# Mutating a minibinder against biotin carboxyl carrier protein

The target is the bacterial biotin carboxyl carrier protein of acetyl-CoA carboxylase: MELKDILNLIDRFEQSASVSMTIKLGDDELSLKKAEAYAPKTETIVAPQPAPAAAAPAVQSAVPADDQTSTPVRGDTINAPLVGTFYHAASPDDPPYVTVGQSVKKNETIGLIEAMKMMSEVPAPFDCVIEEILVDNGQLAAYDEPLMRVRKL

The starting design is a 72-residue minibinder: PPPPPAARRRRRRLMRRARRLARELRPALAARLRARGRPDDFGNMQIGYNPEEGYAFLVVDYDGILIEIRLR

The two are predicted to dock like this:
Amino acid sequence: MELKDILNLIDRFEQSASVSMTIKLGDDELSLKKAEAYAPKTETIVAPQPAPAAAAPAVQSAVPADDQTSTPVRGDTINAPLVGTFYHAASPDDPPYVTVGQSVKKNETIGLIEAMKMMSEVPAPFDCVIEEILVDNGQLAAYDEPLMRVRKL
Amino acid sequence: PPPPPAARRRRRRLMRRARRLARELRPALAARLRARGRPDDFGNMQIGYNPEEGYAFLVVDYDGILIEIRLR
């Protein structure tokens, strides 16, 4: 499979009046669809109505550090690119992708989201250090929900 | 129970192909957006694996076009 062929097909598709195209390249497959035929892709969440309401915990903070009035999720985060079940490792027998305190490079896999019988890797959007993992292993994550708090490097 | 060793090896091979393709494709698409005077930050490419159908996939929304590549 050659990158130049993929790019040429994308360019021809953009200039064409077609709204969808599927091409087989050996055993591989390329599918292109224009937004006008598929308009709500990024904003449409298939509505199994997960209750997105997290109950705000009524918790008195007794932390003695300089955190008496701080909001907990300010700063850089790595957010879920799609709704699904978040996993810290590729399988129950594998070590987690990252741990708190670990440095990761841009595009390094930090976790996995399973949705609709598919498993998608979550890449780090920039070089960072993992400060806190906000979503537990095996928990549902909403679209754009913070998965981890990080410190950008 | 963990998947059979042969299935793990196939998944790893296909995932390596998908990652390599994404690493090559992202800068090429970004350059095309810059040439059109558009922002070249078009978001993340989604890479994953479908174990029931046995393919790796790469999905990206490029300037209003949904691109999906499946590797078998």
């Amino acid at each position: 499979m050659e990158l130049k062929d993929i790019l040429n097909l994308i360019d021809r598709f953009e200039q064409s009046a077609s709204v969808s195209m599927t091409i087989k390249l050996g055993d591989d497959e390329l599918s292109l669809k224009k937004a006008e035929a598929y308009a709500p892709k990024t904003e449409t969440i298939v509505a199994p109505q997960p209750a997105p309401a997290a109950a705000a915990p009524a918790v008195q903070s007794a932390v003695p550090a300089d955190d008496q009035t701080s909001t907990p999720v300010r700063g850089d985060t790595i957010n879920a690119p799609l709704v699904g079940t978040f996993y810290h490792a590729a399988s129950p027998d594998d070590p987690p992708y990252v741990t708190v305190g670990q440095s990761v490079k841009k595009n390094e896999t930090i976790g996995l989201i399973e949705a609709m019988k598919m498993m998608s890797e979550v890449p780090a959007p920039f070089d960072c250090v993992i400060e806190e993992i906000l979503v537990d292993n095996g928990q549902l994550a909403a679209y754009d929900e913070p998965l981890m708090r990080v410190r950008k490097l | 129970p963990p998947p059979p060793p042969a299935a793990r090896r196939r998944r790893r091979r296909l995932m390596r192909r998908a990652r390599r393709l994404a690493r090559e494709l992202r800068p090429a698409l970004a350059a095309r957006l810059r040439a059109r005077g558009r922002p070249d930050d078009f978001g993340n490419m989604q890479i994953g694996y479908n174990p029931e159908e046995g393919y790796a996939f790469l999905v990206v929304d490029y300037d209003g076009i949904l691109i999906e590549i499946r590797l078998r």

The binder has a long helix and three strands. Strand 1 pairs with the backbone of target M119 and E121, and strand 3 with that of target E29, S31 and K33. Nonpolar binder side chains meet the target helix spanning L3 to F13, while arginines on the binder helix reach acidic target residues. All structures and outcomes here are model predictions, and none comes from an experiment.

Each design adds mutations to the current lead, the best binder so far, which is initially the starting design.

1. What follows from L66->F and R70->K in strand 3, where L66 lies against target Y38 and the positions form backbone hydrogen bonds with target K33 and E29? The pair is predicted to be tolerated, and the current lead stays. F66 loses the Y38 contact, but the backbone bonds persist, which may explain the lack of change.

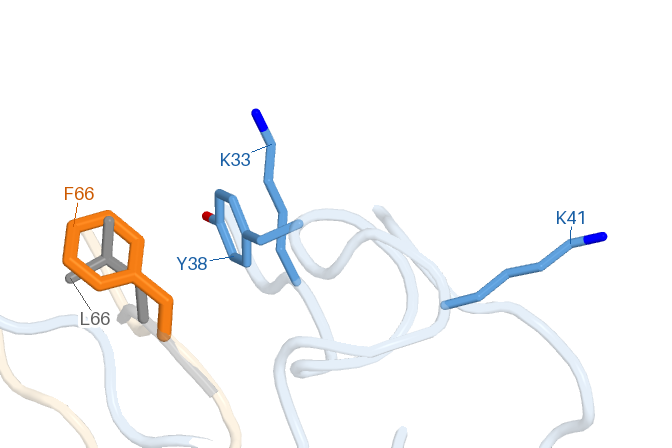
L66->F is shown with the old side chain gray, the new one orange, and target K33, Y38 and K41 blue. Throughout, dashed lines are the polar contacts of just the one model drawn; a bond that most other predictions lack is treated as absent in the text.

2. How do the loop mutations G43->D and P51->M fare, given that G43 has no steady target contact and P51 only grazes target K117? They are predicted to improve binding, and this design becomes the current lead. D43 finds no steady partner, while M51 rests against target E114, K117 and M119 and forms a backbone hydrogen bond with K117. Methionine offers a longer side chain and the backbone NH that proline lacks, a plausible explanation, although neither mutation is tested alone.

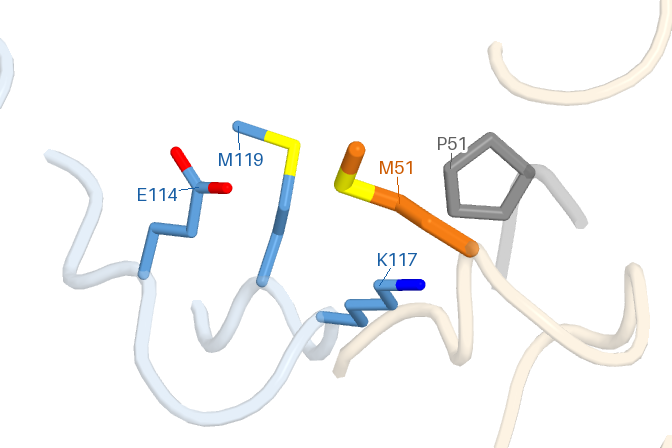
P51->M is shown with target E114, K117 and M119.

3. Binder I47 in strand 1 and E68 in strand 3 pair with the backbone of target E121 and S31, so what do I47->F and E68->K do? They are predicted to impair binding and are dropped. The backbone bonds remain, F47 adds packing against target E121, and contacts appear elsewhere with target M119 and Y38. These contacts do not explain the loss.

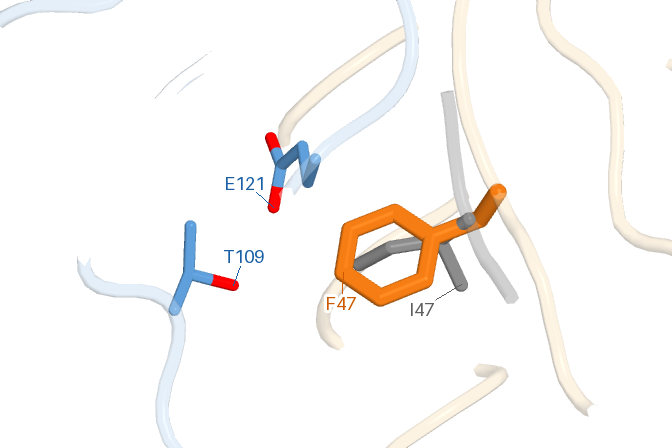
I47->F is shown with target T109 and E121.

4. What about G48->H in strand 1, where glycine skims target M119 to E121, with I65->Y in strand 3, where isoleucine sits against target F13, E14 and L32? The combination is predicted to be damaging and is set aside. H48 meets target M118 and hydrogen-bonds to target S120, while Y65 trades target L32 for K34. Tyrosine may fit this largely nonpolar patch less well, though the histidine could also be responsible.

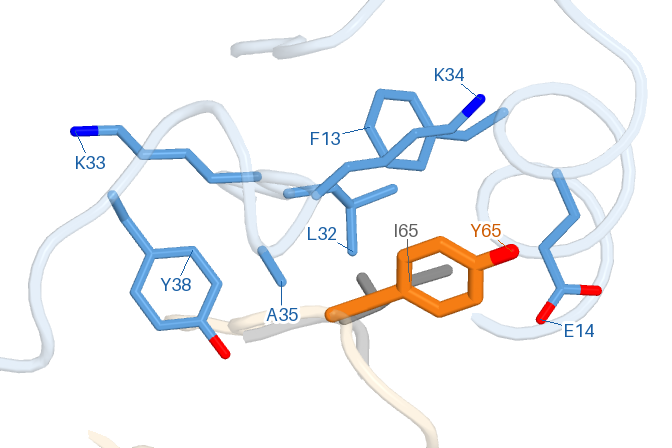
I65->Y is shown with target residues including F13, E14, L32 and K34.

5. What happens with R8->H in the helix and G48->I, when R8 brushes target S91 and D93 and G48 lightly touches the target strand? The pair is predicted to impair binding and is not kept. H8 contacts target S91, and I48 contacts target M118, which binder F57 no longer touches. The branched isoleucine may displace F57, but its effect cannot be separated from that of H8.

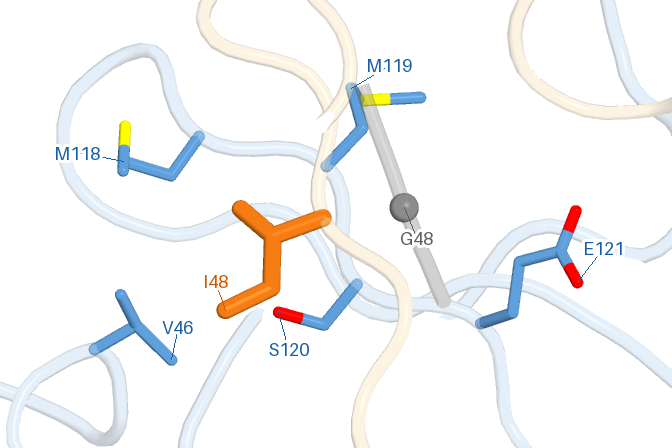
G48->I is shown with target V46 and M118 to E121.

6. In the binder helix, R12 forms a salt bridge with target D94 and R26 leans on target N107, so how do R12->E and R26->F fare? They are predicted to be damaging, and the current lead stands. E12 has no steady partner, and F26 shifts to target K106. Replacing a salt bridge with a like charge is a likely cost, though F26 may contribute.

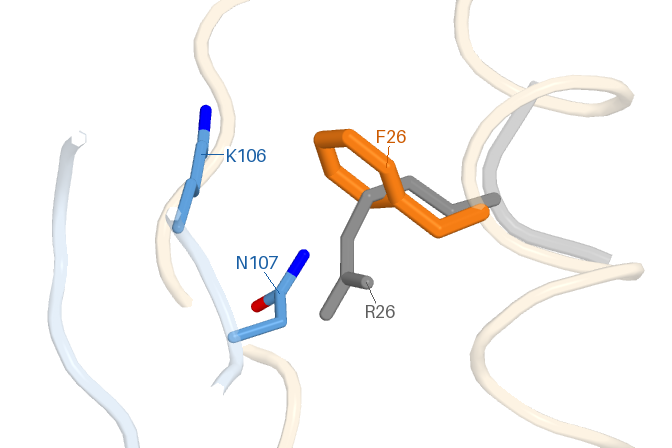
R26->F is shown with target K106 and N107.

7. What comes of G48->M and L66->W, where G48 skims the target strand and L66, in the current lead, only bonds to the backbone of target K33? They are predicted to be tolerated and are not carried forward. M48 lies against target M118 and S120, W66 reaches target Y38, and binder D43 gains a salt bridge with target K106. Position 48 can apparently accept a flexible side chain, unless gains elsewhere hide its cost.

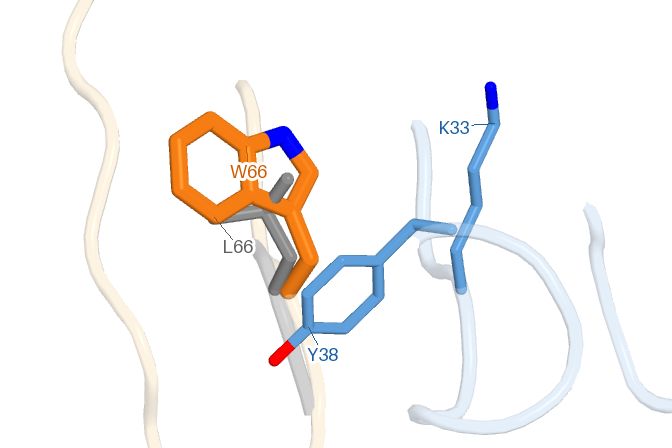
L66->W is shown with target K33 and Y38.

8. What is the effect of F42->L, at a loop position without steady target contact, and Y49->W, where strand 1 bonds to the backbone of target M119? The pair is predicted to be advantageous and joins the current lead. L42 has no steady partner, and W49 keeps the same bond. Elsewhere, binder D43 bridges to target K106 and binder L66 meets target Y38, while binder R72 loses its hydrogen bond to target D28. The benefit may be indirect, through the seating of the loop and strand, and could stem from either mutation.

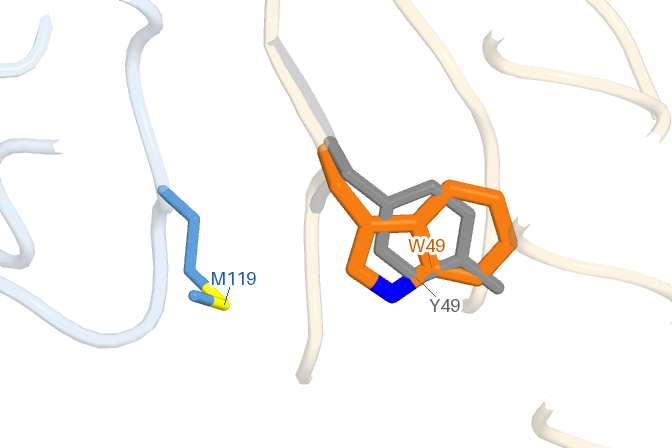
Y49->W is shown with target M119.

9. Binder E24 in the helix touches target L3, and D61 in strand 2 has no steady partner, so what do E24->R and D61->E do? They are predicted to be tolerated, leaving the current lead in place. R24 still touches target L3, and E61 grazes target Y38. The L3 contact probably uses the methylene groups that glutamate and arginine share.

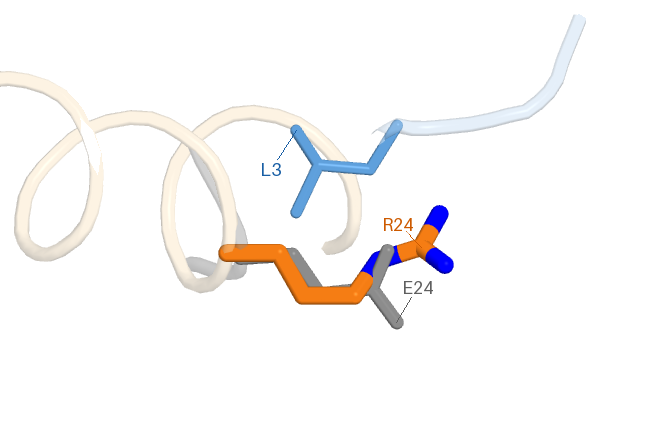
E24->R is shown with target L3.

10. What if E24->R, again at the contact with target L3, comes with G54->Q, at a strand 2 position without steady target contact? This pair is predicted to impair binding and is dropped. R24 now only brushes target L3, and Q54 gains no partner. Since design 9 tolerates R24, suspicion falls on losing the glycine, which may allow a backbone shape that glutamine disfavors.

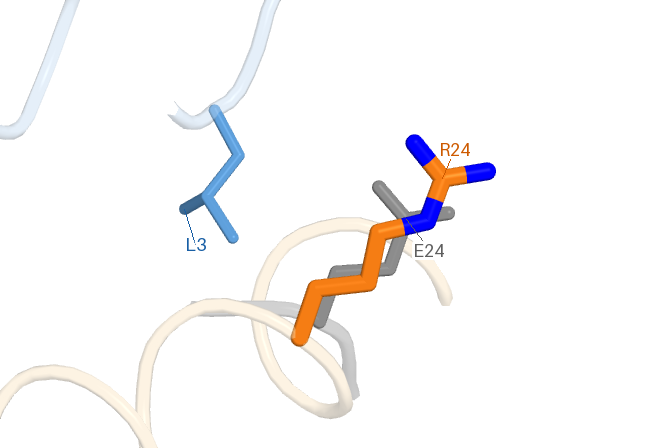
E24->R is shown beside target L3.

11. How do P27->A in the helix and V59->S in strand 2 fare, when P27 lacks a steady partner and V59 just reaches target Q49? They are predicted to be tolerated, and the current lead is unchanged. Neither new residue holds a target contact, suggesting that these positions matter little to the interface.

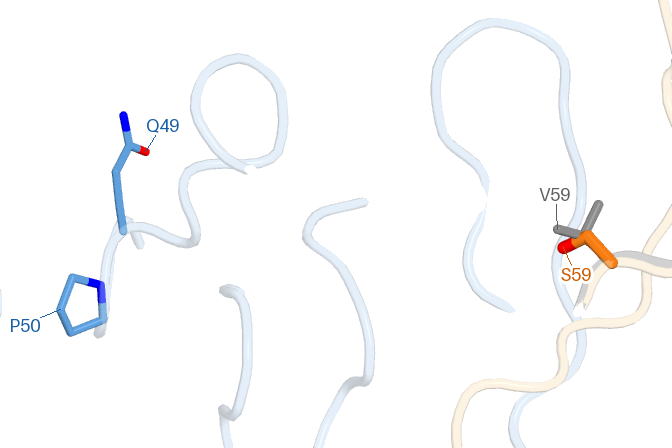
V59->S is shown with target Q49 and P50.

12. What follows from the reversions D43->G and W49->Y, given that D43 forms a salt bridge with target K106 and W49 pairs with the backbone of target M119? They are predicted to be severely damaging, so D43 and W49 stay. G43 loses the salt bridge, while Y49 keeps the backbone bond. The lost charge pair and a looser loop are plausible causes, but tryptophan may also matter in ways the contacts do not show.

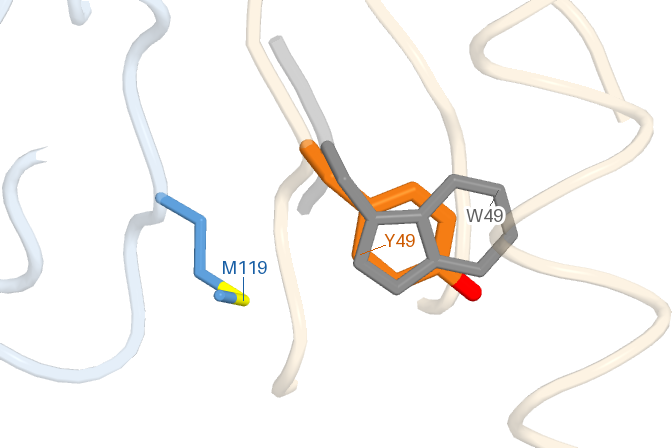
W49->Y is shown with target M119.

13. What do L58->I and D61->E do in strand 2, where neither old residue steadily touches the target? They are predicted to be tolerated and are not adopted. Neither new residue finds a partner, and shifts elsewhere, with packing gained at target E29 and lost at target L3 and L30, seem to have little net effect.

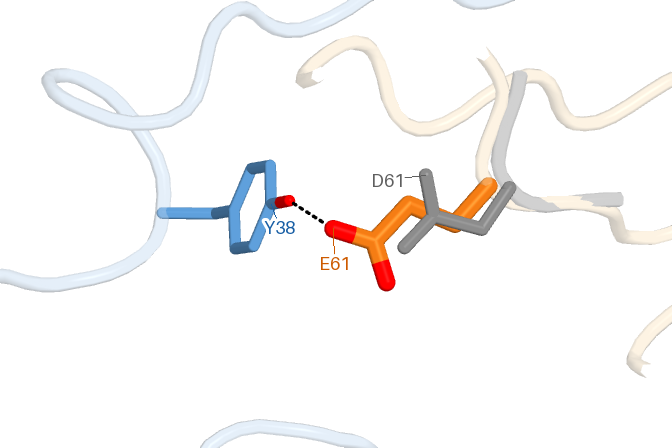
D61->E is shown with target Y38.

14. What about E24->R, where glutamate touches target L3, with Q46->R in strand 1, where glutamine now has no steady partner? The pair is predicted to be tolerated, and the current lead holds. R24 keeps the L3 contact, and R46 lies against target P81 without evident benefit. This further points to Q54 as the problem in design 10.

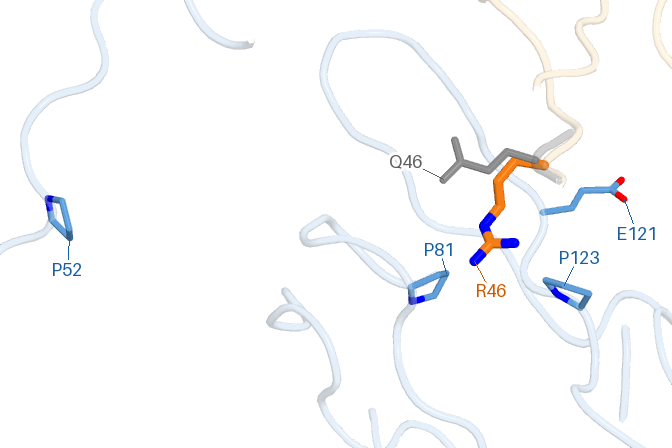
Q46->R is shown with target P52, P81, E121 and P123.

15. In the binder helix, R8 grazes target D93 and R36 forms a salt bridge with target E14, so what comes of R8->E and R36->E? They are predicted to impair binding and are discarded. E8 only brushes target S91, and E36 loses the bridge. Both put negative charge near acidic target residues, with the broken bridge the likelier cost.

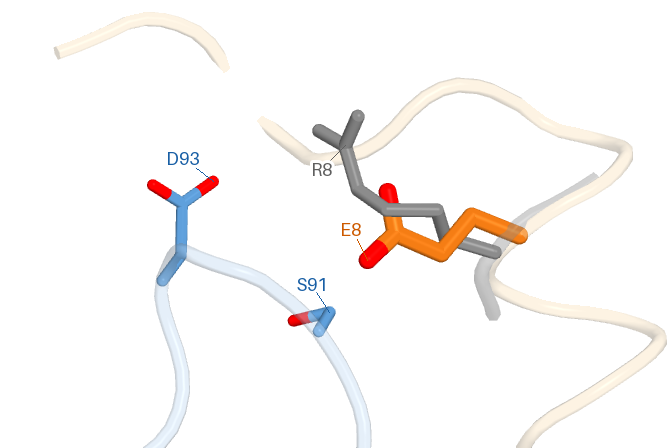
R8->E is shown with target S91 and D93.

16. How do M15->L in the helix and I47->V in strand 1 fare, when M15 rests on target E121 and I47 bonds to its backbone? They are predicted to impair binding greatly and are not kept. L15 scarcely reaches target E121, while V47 retains the bond. Shortening both side chains may loosen the packing around E121, though neither mutation can be blamed alone.

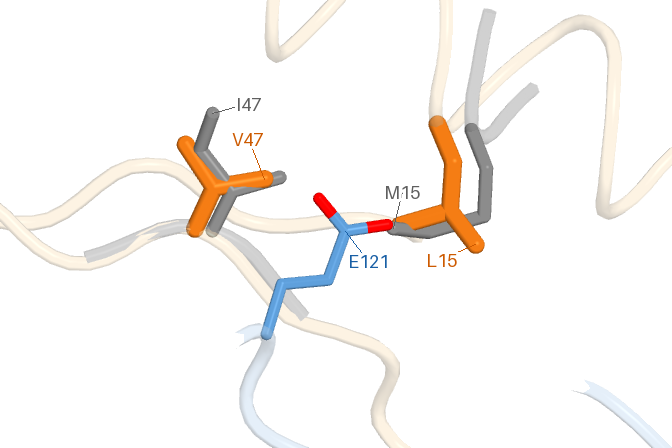
I47->V and M15->L are shown with target E121.

17. What is the effect of F57->M in strand 2, where the ring lies against target M118, and E68->M, where strand 3 pairs with target S31? The pair is predicted to be severely damaging and is dropped. Both contacts survive, so they leave the result unexplained. The flat ring may give support that methionine cannot, or the charge of E68, also replaced in design 3, may matter.

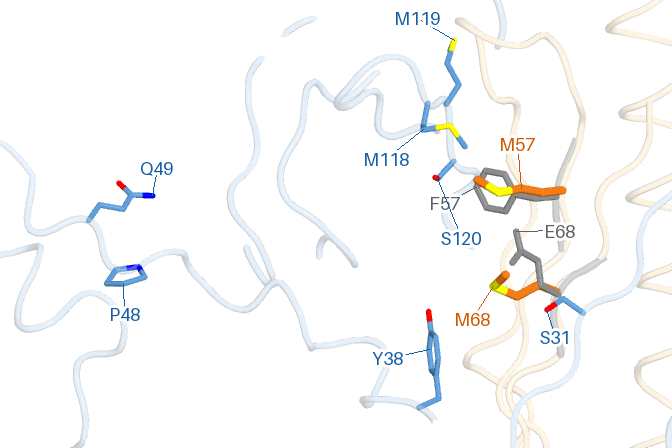
E68->M and F57->M are shown with target residues including S31, Y38 and M118.

The best overall is design 8, which carries F42->L, G43->D, Y49->W and P51->M and is predicted to bind far better than the starting design, with a confidently modelled interface.

Its sequence is: PPPPPAARRRRRRLMRRARRLARELRPALAARLRARGRPDDLDNMQIGWNMEEGYAFLVVDYDGILIEIRLR

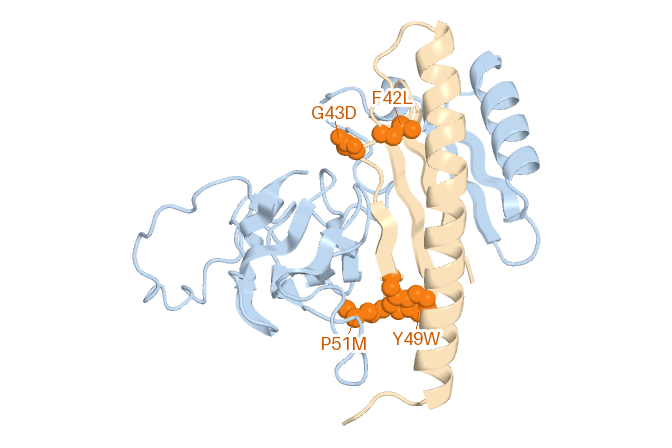
The final complex is shown with the target pale blue, the binder pale orange, and side chains that differ from the start as orange spheres.

The predictions favor a binder that pairs with two target strands, using binder positions 47, 49 and 51 along target K117 to E121, and positions 64, 66, 68 and 70 along target E29 to A35. Hydrophobic binder residues L21, L25, A28, Y62, I65, I67 and I69 cover the target's first helix and its L30 and L32, though of these only I65 is varied here. Around the target's K117 to E121 strand, the favored binder has methionine at 15 and 51, isoleucine at 47, tryptophan at 49 and phenylalanine at 57.

The predictions also favor complementary charges, with binder arginines 12, 17, 19, 32 and 36 facing target D94, D28, E121, D11 and E14, and binder D43 facing target K106. They disfavor acidic residues at binder 12 and 36, shorter side chains at 15 and 47, aromatic rings at 47 and 65, histidine or isoleucine at 48, and replacing G54, F57 or E68. Positions 24, 27, 46, 58, 59, 61, 66 and 70 appear more forgiving. Because all mutations come in pairs, each preference at a single position remains an inference.